# Designing a nanobody against an acetolactate synthase subunit

The target is the small subunit of acetolactate synthase from Methanosphaera sp., or possibly one domain of it. Its binding site combines a partly hydrophobic helical surface with neighboring strands and loops that carry positive charges.

Target sequence: KLIEVIKVREMKPEQTIRRQLALLKIHAPTEQDKSEIIQYTNIFRGHVIDVTPKTITIEITGNPDKINALMDLLRPYGIKETAKTGITALTRGQKTL

Starting nanobody: QVQLVESGGGLVQSGDSLRLSCTASGRSLDIYRMGWYRQAPGKRRELVADIQSDGSTFYADSVKGRFTISRDNTKDTVYLQMNSLKPEDTAVYYCNALDKSEEELYWGKGTQVTVSS

In silico complex, binder last:
Amino acid sequence: KLIEVIKVREMKPEQTIRRQLALLKIHAPTEQDKSEIIQYTNIFRGHVIDVTPKTITIEITGNPDKINALMDLLRPYGIKETAKTGITALTRGQKTL
Amino acid sequence: QVQLVESGGGLVQSGDSLRLSCTASGRSLDIYRMGWYRQAPGKRRELVADIQSDGSTFYADSVKGRFTISRDNTKDTVYLQMNSLKPEDTAVYYCNALDKSEEELYWGKGTQVTVSS
């Protein structure tokens, strides 16, 4: 069934808190690859969720710019799978939408 | 709003030095890390150097020994001292910052560095 849209307003990025969660499965066949990927993950305050002989899966949360920046760094290794939530947003401060 | 303002770019000769600076301003004062990225025409943006609030640093292999990142936490300012510059260092250099409390990453608008032979 259709859901009635009650209120829609444009939200400017600088006026909002935006969050997204991503899980990234990265090709990491060597220990050197794993070490490098873990270092980048720590720089971005992400978390290693799973490790196999050939892959590392990480979790990262934050705004889209943060997630995209980490993905760009990891792209040379090969991002085998990604799963992202939609963006959840609220206005900053005491102002309500 | 958090804004990052870069300065210090320009045109220099191979072997010269430049010092870039970037100041974060706005509502957030709890910055976890600041860093420098660069993007040459037709290439992907790459991480150059990173410094955390505790002073821990990271450098890309291509700049180790030539570039030094430092930070003034009292001014929310990060510096990149670039020595022994090469034509391959030519790029737009971008500052970024990761806000600890809100887990948001912010980018500056970039400053051009051009190194001629």
């Amino acid at each position: 069934k259709l859901i009635e849209v009650i209120k829609v307003r444009e939200m400017k990025p600088e006026q909002t808190i935006r969050r997204q969660l991503a899980l990234l499965k990265i090709h990491a066949p060597t220990e050197q690859d794993k070490s490098e990927i873990i270092q980048y993950t720590n720089i971005f305050r992400g978390h290693v969720i799973d490790v196999t002989p050939k892959t590392i899966t990480i979790e990262i949360t934050g705004n889209p710019d943060k997630i995209n920046a980490l993905m760009d760094l990891l792209r040379p290794y090969g991002i085998k799978e990604t799963a992202k939530t939609g963006i959840t947003a609220l206005t900053r401060g005491q102002k309500t939408l | 709003q958090v804004q990052l303002v870069e300065s210090g770019g320009g045109l220099v000769q191979s072997g010269d030095s430049l010092r870039l600076s970037c100041t974060a301003s706005g509502r957030s004062l709890d910055i976890y890390r600041m860093g420098w990225y660069r993007q040459a025409p037709g290439k992907r943006r790459e991480l150059v150097a990173d410094i955390q609030s505790d002073g821990s640093t990271f450098y890309a292999d291509s700049v180790k020994g030539r570039f030094t990142i430092s930070r003034d936490n009292t001014k929310d300012t990060v510096y990149l001292q670039m020595n022994s510059l090469k034509p391959e260092d030519t790029a737009v250099y971008y500052c970024n910052a990761l806000d600890k409390s809100e887990e948001e990453l912010y980018w500056g608008k970039g400053t051009q560095v051009t190194v001629s032979s």

Numbering runs sequentially along each chain rather than by an antibody scheme. The target's helices present Tyr40, Ile43, Phe44 and Leu73, while its Arg19, Arg45, Lys66 and Arg92 meet the binder's acidic CDR3 loop.

Every structure and outcome here is computed rather than measured, with effects judged by comparing predicted interfaces. Each variant is built on, and compared with, the best design so far, called the baseline.

## 1. Tyr32 to Phe and Asp50 to Ile

In the starting binder, Tyr32 of CDR1 rests against target Arg45, and Asp50 of CDR2 grazes target Ile43. Adding these substitutions should weaken predicted binding.

The variant cannot be placed reliably on the target, so there are no contacts to explain the result. Both substitutions remove polar groups, but their effects cannot be separated.

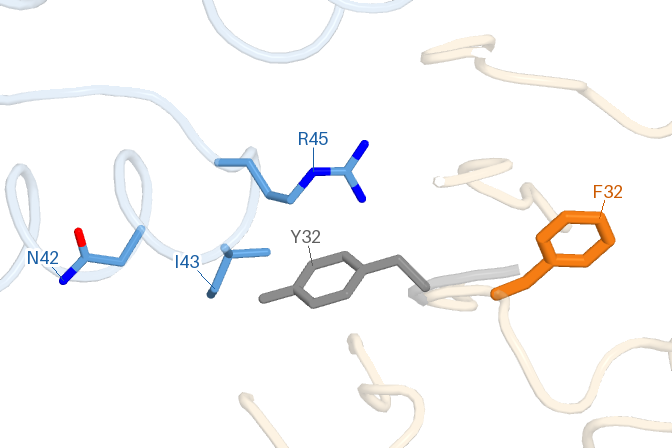
Tyr32 to Phe, with the old side chain in gray, the new one in orange, and target Asn42, Ile43 and Arg45 in blue. Dashes in these pictures mark polar contacts in a single prediction; a bond that most other predictions lack is treated as absent in the text.

## 2. Glu103 to Asp and Glu104 to Ser

In CDR3, Glu103 forms salt bridges with target Arg45 and Lys66 and a backbone hydrogen bond with Asn63. Glu104 pairs with target Arg19 and Arg92 and touches Asn63. It would seem that these substitutions leave predicted affinity higher, and the variant becomes the baseline.

Asp103 keeps the Lys66 and Asn63 interactions, hydrogen-bonds to target Thr61 and lies against Gly62. Ser104 retains only the Asn63 contact. Shorter side chains may fit well enough to outweigh the lost salt bridges, though neither substitution can be credited alone.

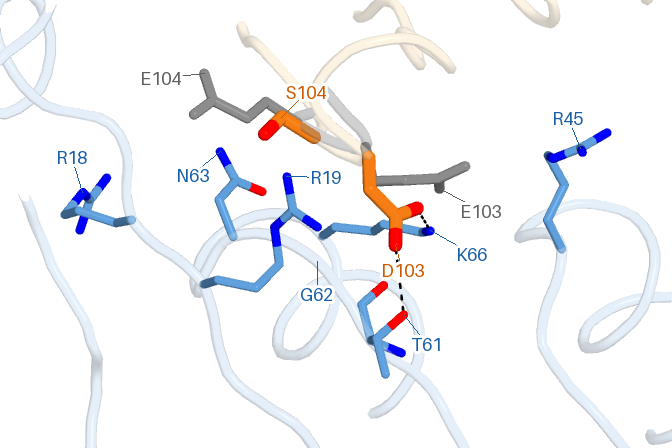
Glu103 to Asp and Glu104 to Ser, with target Arg19, Arg45, Thr61, Gly62, Asn63 and Lys66.

## 3. Ser104 to Trp

Ser104, which sits against target Asn63, gives way to the largest aromatic side chain. Our calculations indicate that this strongly disfavors complex formation.

No dependable binding arrangement emerges. One possibility is that the loop cannot accommodate an indole ring while staying seated.

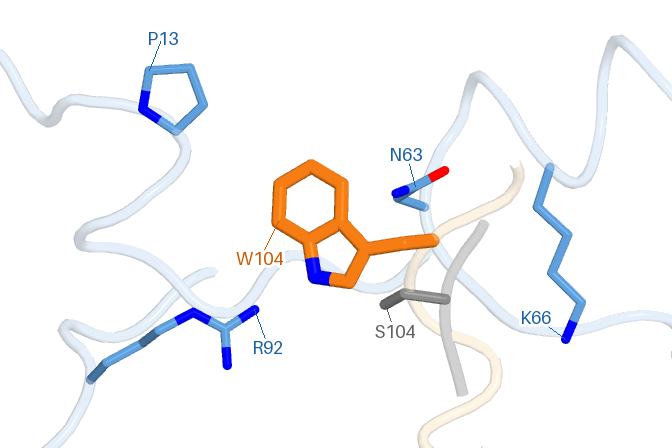
Ser104 to Trp, with target Pro13, Asn63, Lys66 and Arg92.

## 4. Ser104 to Asn

Here a short amide replaces the hydroxyl beside target Asn63. When Asn is introduced into the baseline, modelled binding declines.

Asn104 still touches Asn63, but binder Leu105 and Trp107 both lose contact with target Asp65. Even a modest gain in size may displace the neighboring chain.

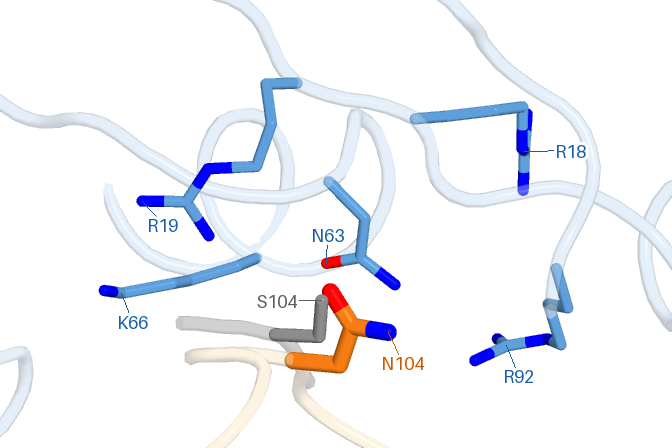
Ser104 to Asn, with target Arg19, Asn63, Lys66 and Arg92.

## 5. Ser104 to Gln

Gln puts a longer, more flexible amide where serine meets target Asn63. Given this substitution, the model expects diminished binding.

Gln104 gains a hydrogen bond to Asn63, and binder Ser101 gains one to target Arg19. However, binder Asp103 and Leu105 lose their hydrogen bonds to target Thr61 and Asn63, respectively. The new bonds apparently do not repay the disturbance around them.

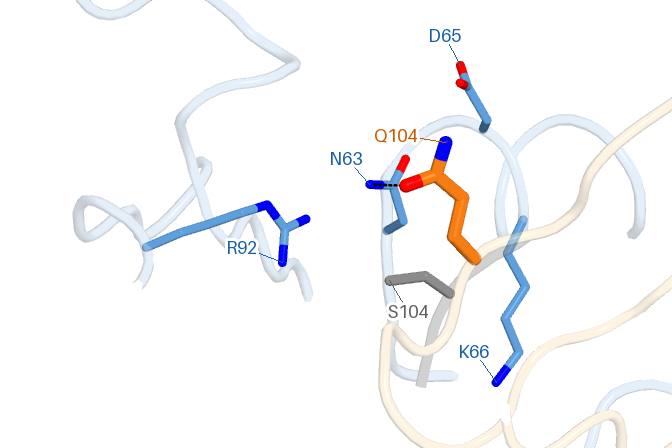
Ser104 to Gln, with target Asn63, Asp65, Lys66 and Arg92.

## 6. Phe58 to Gln and Leu105 to Tyr

Phe58 of CDR2 leans on target Tyr40. Leu105 of CDR3 contacts target Asp65 and Lys66, and its backbone hydrogen-bonds to Asn63. The complex bearing both substitutions is predicted to be looser than the baseline's.

The binder shifts, with Gln58 hydrogen-bonding to target Gln39 and Tyr105 meeting target Phe44 and Ala69. The backbone bond to Asn63 disappears. Extra bulk at 105 could drive the movement, but either substitution may be responsible.

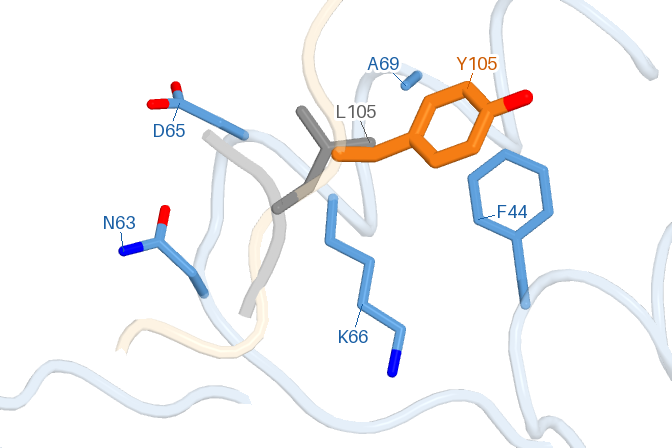
Leu105 to Tyr, with target Phe44, Asn63, Asp65, Lys66 and Ala69.

## 7. Lys100 to Gln

Lys100 of CDR3 lies near target Arg45, which is also positive, and Gln is neutral. Adding this substitution should make predicted binding much weaker.

The modelled placement is too uncertain to show why. Lys100 may help shape its own acidic loop, so an apparent repulsion need not be safe to remove.

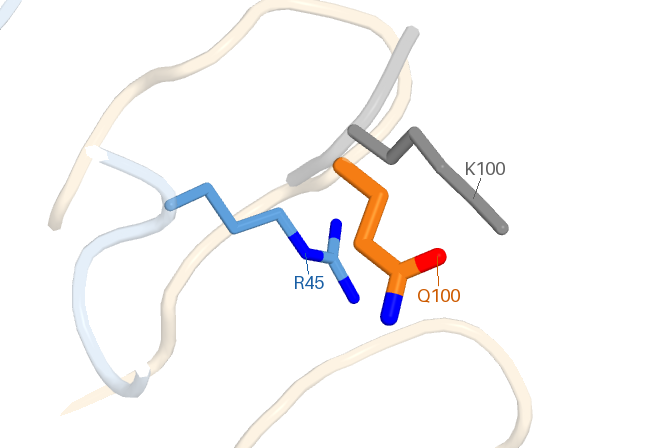
Lys100 to Gln, with target Arg45.

## 8. Ser104 to Asp

Asp returns a negative charge to the position touching target Asn63. It would seem that this leaves computed affinity lower.

Asp104 keeps that contact, but binder Asp103 loses its hydrogen bond to target Thr61, and packing rearranges around target Tyr40 and Leu73. Local fit appears to matter more here than matching the site's overall charge.

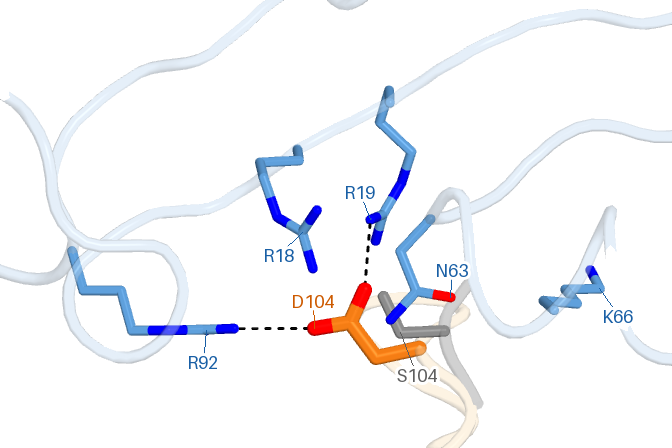
Ser104 to Asp, with target Arg19, Asn63, Lys66 and Arg92.

## 9. Tyr32 to Glu

Tyr32 of CDR1, lying against target Arg45, trades its ring for a carboxylate. Our calculations indicate that this favors complex formation, and Glu32 joins the baseline.

Glu32 preserves the packing and adds a salt bridge to Arg45, which probably explains the gain. The binder also shifts: its framework Tyr37 reaches target Leu73, and its Leu47 backbone hydrogen-bonds to target Tyr40.

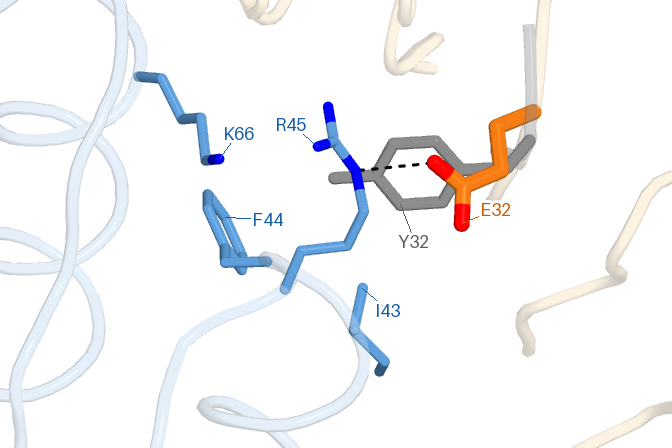
Tyr32 to Glu, with target Ile43, Phe44, Arg45 and Lys66.

## 10. Asp50 to His

Asp50 of CDR2 now rests on target Ile43. When His is introduced here, predicted binding declines sharply.

His50 still touches Ile43, but binder Arg33 comes close to the like-charged target Arg45, and binder Leu47 loses its hydrogen bond to target Tyr40. Asp50 may serve to position Arg33 or offset its charge.

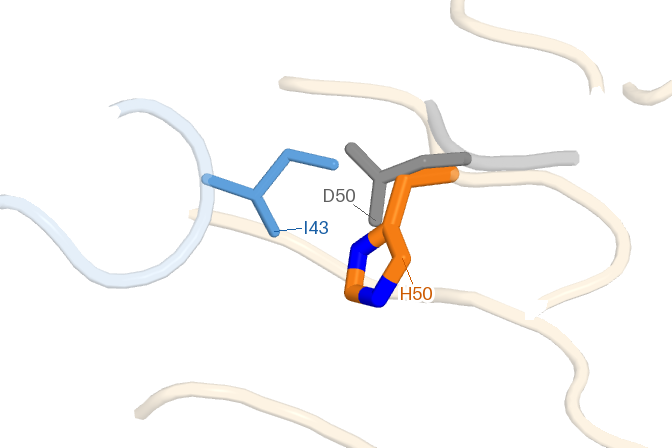
Asp50 to His, with target Ile43.

## 11. Glu102 to Tyr

Glu102 of CDR3 forms a salt bridge with target Arg92, while its backbone hydrogen-bonds to target Arg19. Given Tyr here, the model expects essentially unaltered binding, and the baseline keeps Glu.

Tyr102 lies against target Arg92 and Glu14 and hydrogen-bonds to the latter's backbone. Binder Asp103 also gains a salt bridge with target Arg19. These gains seem to balance the loss of the glutamate's interactions.

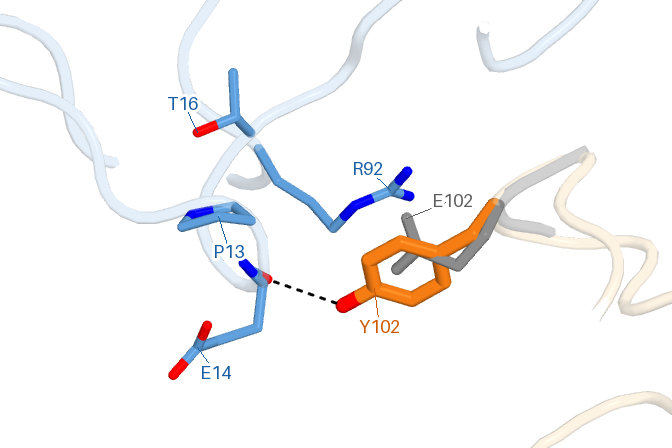
Glu102 to Tyr, with target Pro13, Glu14, Thr16 and Arg92.

## 12. Ser104 to Ala

This substitution removes only the hydroxyl from the serine beside target Asn63. The resulting complex is expected to be looser than the baseline's.

Ala104 touches Asn63 too, so the contacts do not explain the difference. Smallness alone seems insufficient, and the hydroxyl may support the loop's shape or hydration.

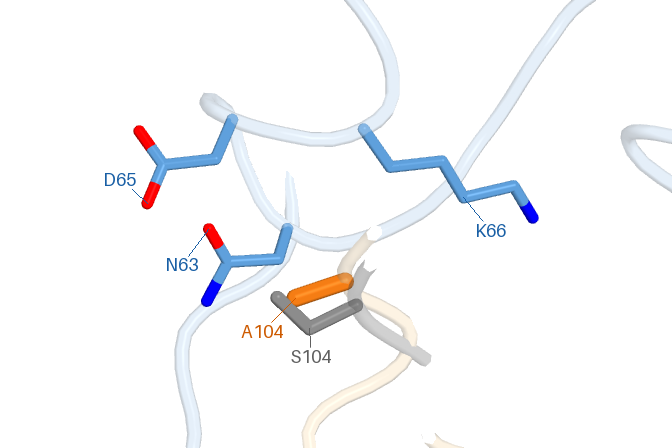
Ser104 to Ala, with target Asn63, Asp65 and Lys66.

## 13. Leu105 to Ala

Leu105 now contacts target Phe44 and Lys66, and Ala trims its side chain to a methyl group. Adding this substitution should make predicted binding much tighter, and the variant becomes the baseline.

Ala105 keeps both partners. Binder Leu98 moves from target Arg45 to Phe44, and framework Arg44 gains a salt bridge with target Asp33, although binder Asp50 leaves target Ile43. Less bulk plausibly lets the whole binding face settle better against the helices.

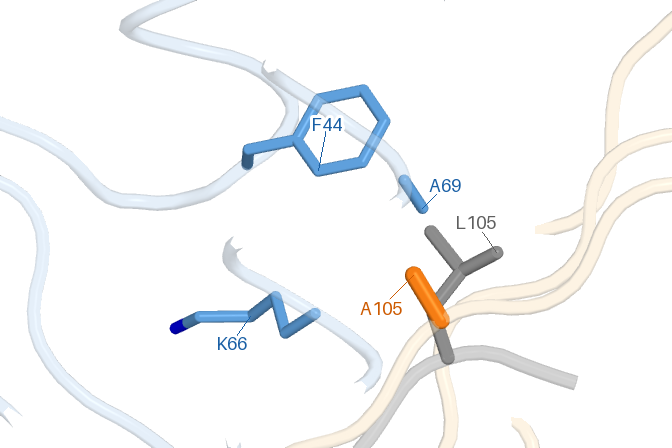
Leu105 to Ala, with target Phe44, Lys66 and Ala69.

## 14. Glu102 to Tyr alongside Ala105

In this baseline, Glu102 still engages target Arg19 and Arg92. It would seem that Tyr leaves predicted affinity about where it was, so Glu stays.

Tyr102 again contacts target Arg92 and Glu14 and bonds to the Glu14 backbone. Aromatic packing and a new hydrogen bond appear to compensate in both backgrounds.

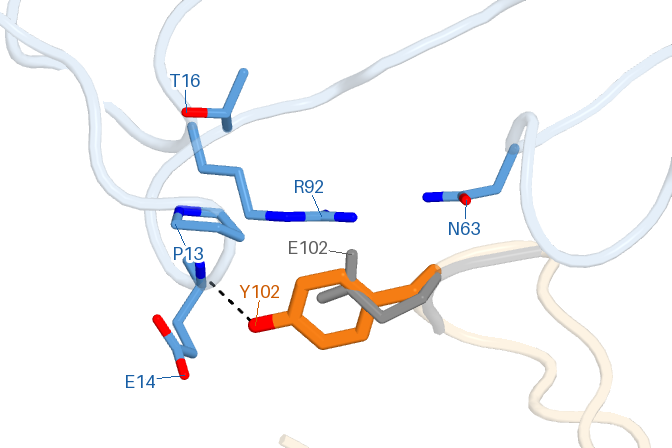
Glu102 to Tyr, with target Glu14, Thr16, Asn63 and Arg92.

## 15. Phe58 to Tyr

Phe58 of CDR2 now lies against target Gln39, and Tyr adds a hydroxyl to its ring. Our calculations indicate that this is roughly neutral toward complex formation, and the baseline is unchanged.

Tyr58 keeps the packing and hydrogen-bonds to Gln39. That bond may simply replace those the two groups would make with water.

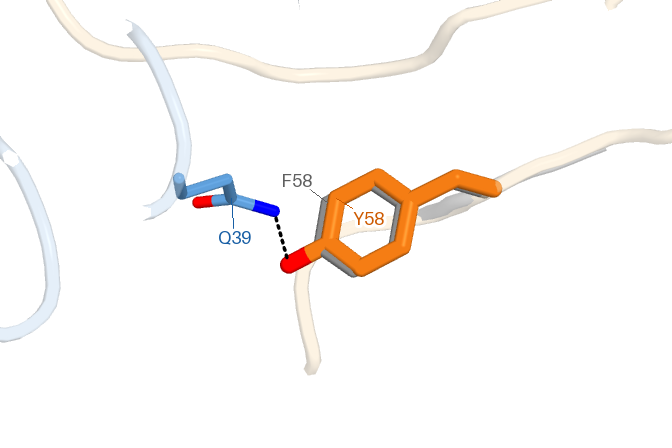
Phe58 to Tyr, with target Gln39.

## 16. Glu102 to Ile and Ser104 to Leu

Hydrophobic residues replace Glu102, which engages target Arg19 and Arg92, and Ser104, which touches target Asn63. When both enter the baseline, modelled binding declines steeply.

Ile102 touches Arg92 but loses the salt bridge and the backbone bond to Arg19. Leu104 meets target Asn63 and Asp65. Aliphatic bulk probably suits this polar patch poorly, though each substitution's share is unknown.

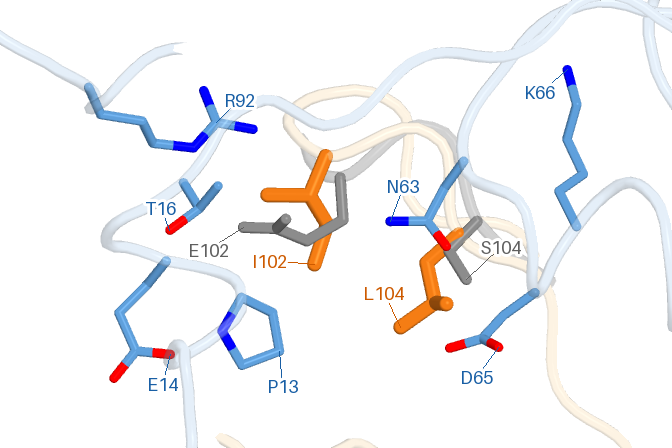
Glu102 to Ile and Ser104 to Leu, with target Glu14, Asn63, Asp65, Lys66 and Arg92.

## What this target wants from a binder

The best design is variant 13, which carries Tyr32 to Glu, Glu103 to Asp, Glu104 to Ser and Leu105 to Ala. Its interface is modelled with confidence, and its predicted binding is far better than that of the starting nanobody.

Final nanobody: QVQLVESGGGLVQSGDSLRLSCTASGRSLDIERMGWYRQAPGKRRELVADIQSDGSTFYADSVKGRFTISRDNTKDTVYLQMNSLKPEDTAVYYCNALDKSEDSAYWGKGTQVTVSS

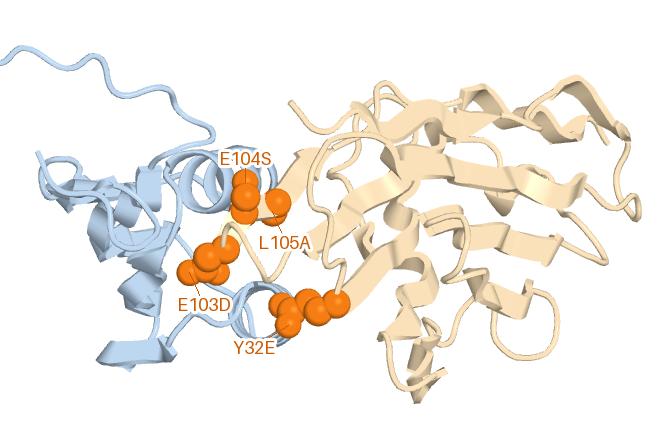
The final complex, with the target in pale blue, the binder in pale orange and the substituted side chains as orange spheres.

The predictions favor well-placed acidic side chains facing the target's basic residues. Binder Glu32 pairs with target Arg45, Asp103 with target Arg19, Arg45 and Lys66, and Glu102 with target Arg92, although Tyr serves about as well at 102. Next to these, they favor compact residues: a small, polar Ser at 104 against target Asn63, and Ala at 105 against target Phe44 and Lys66.

On the helical surface, binder Tyr37, Leu98 and Trp107 provide hydrophobic cover for target Tyr40, Ile43, Phe44 and Leu73, while binder Arg44 pairs with target Asp33 and Glu36. No variant tests these binder positions directly. At 58, either Phe or Tyr suits target Gln39.

The predictions argue against replacing Ser104, keeping a bulky residue at 105, or changing Asp50 to His or Lys100 to Gln. Overall, they favor a well-seated CDR3 over simply adding contacts.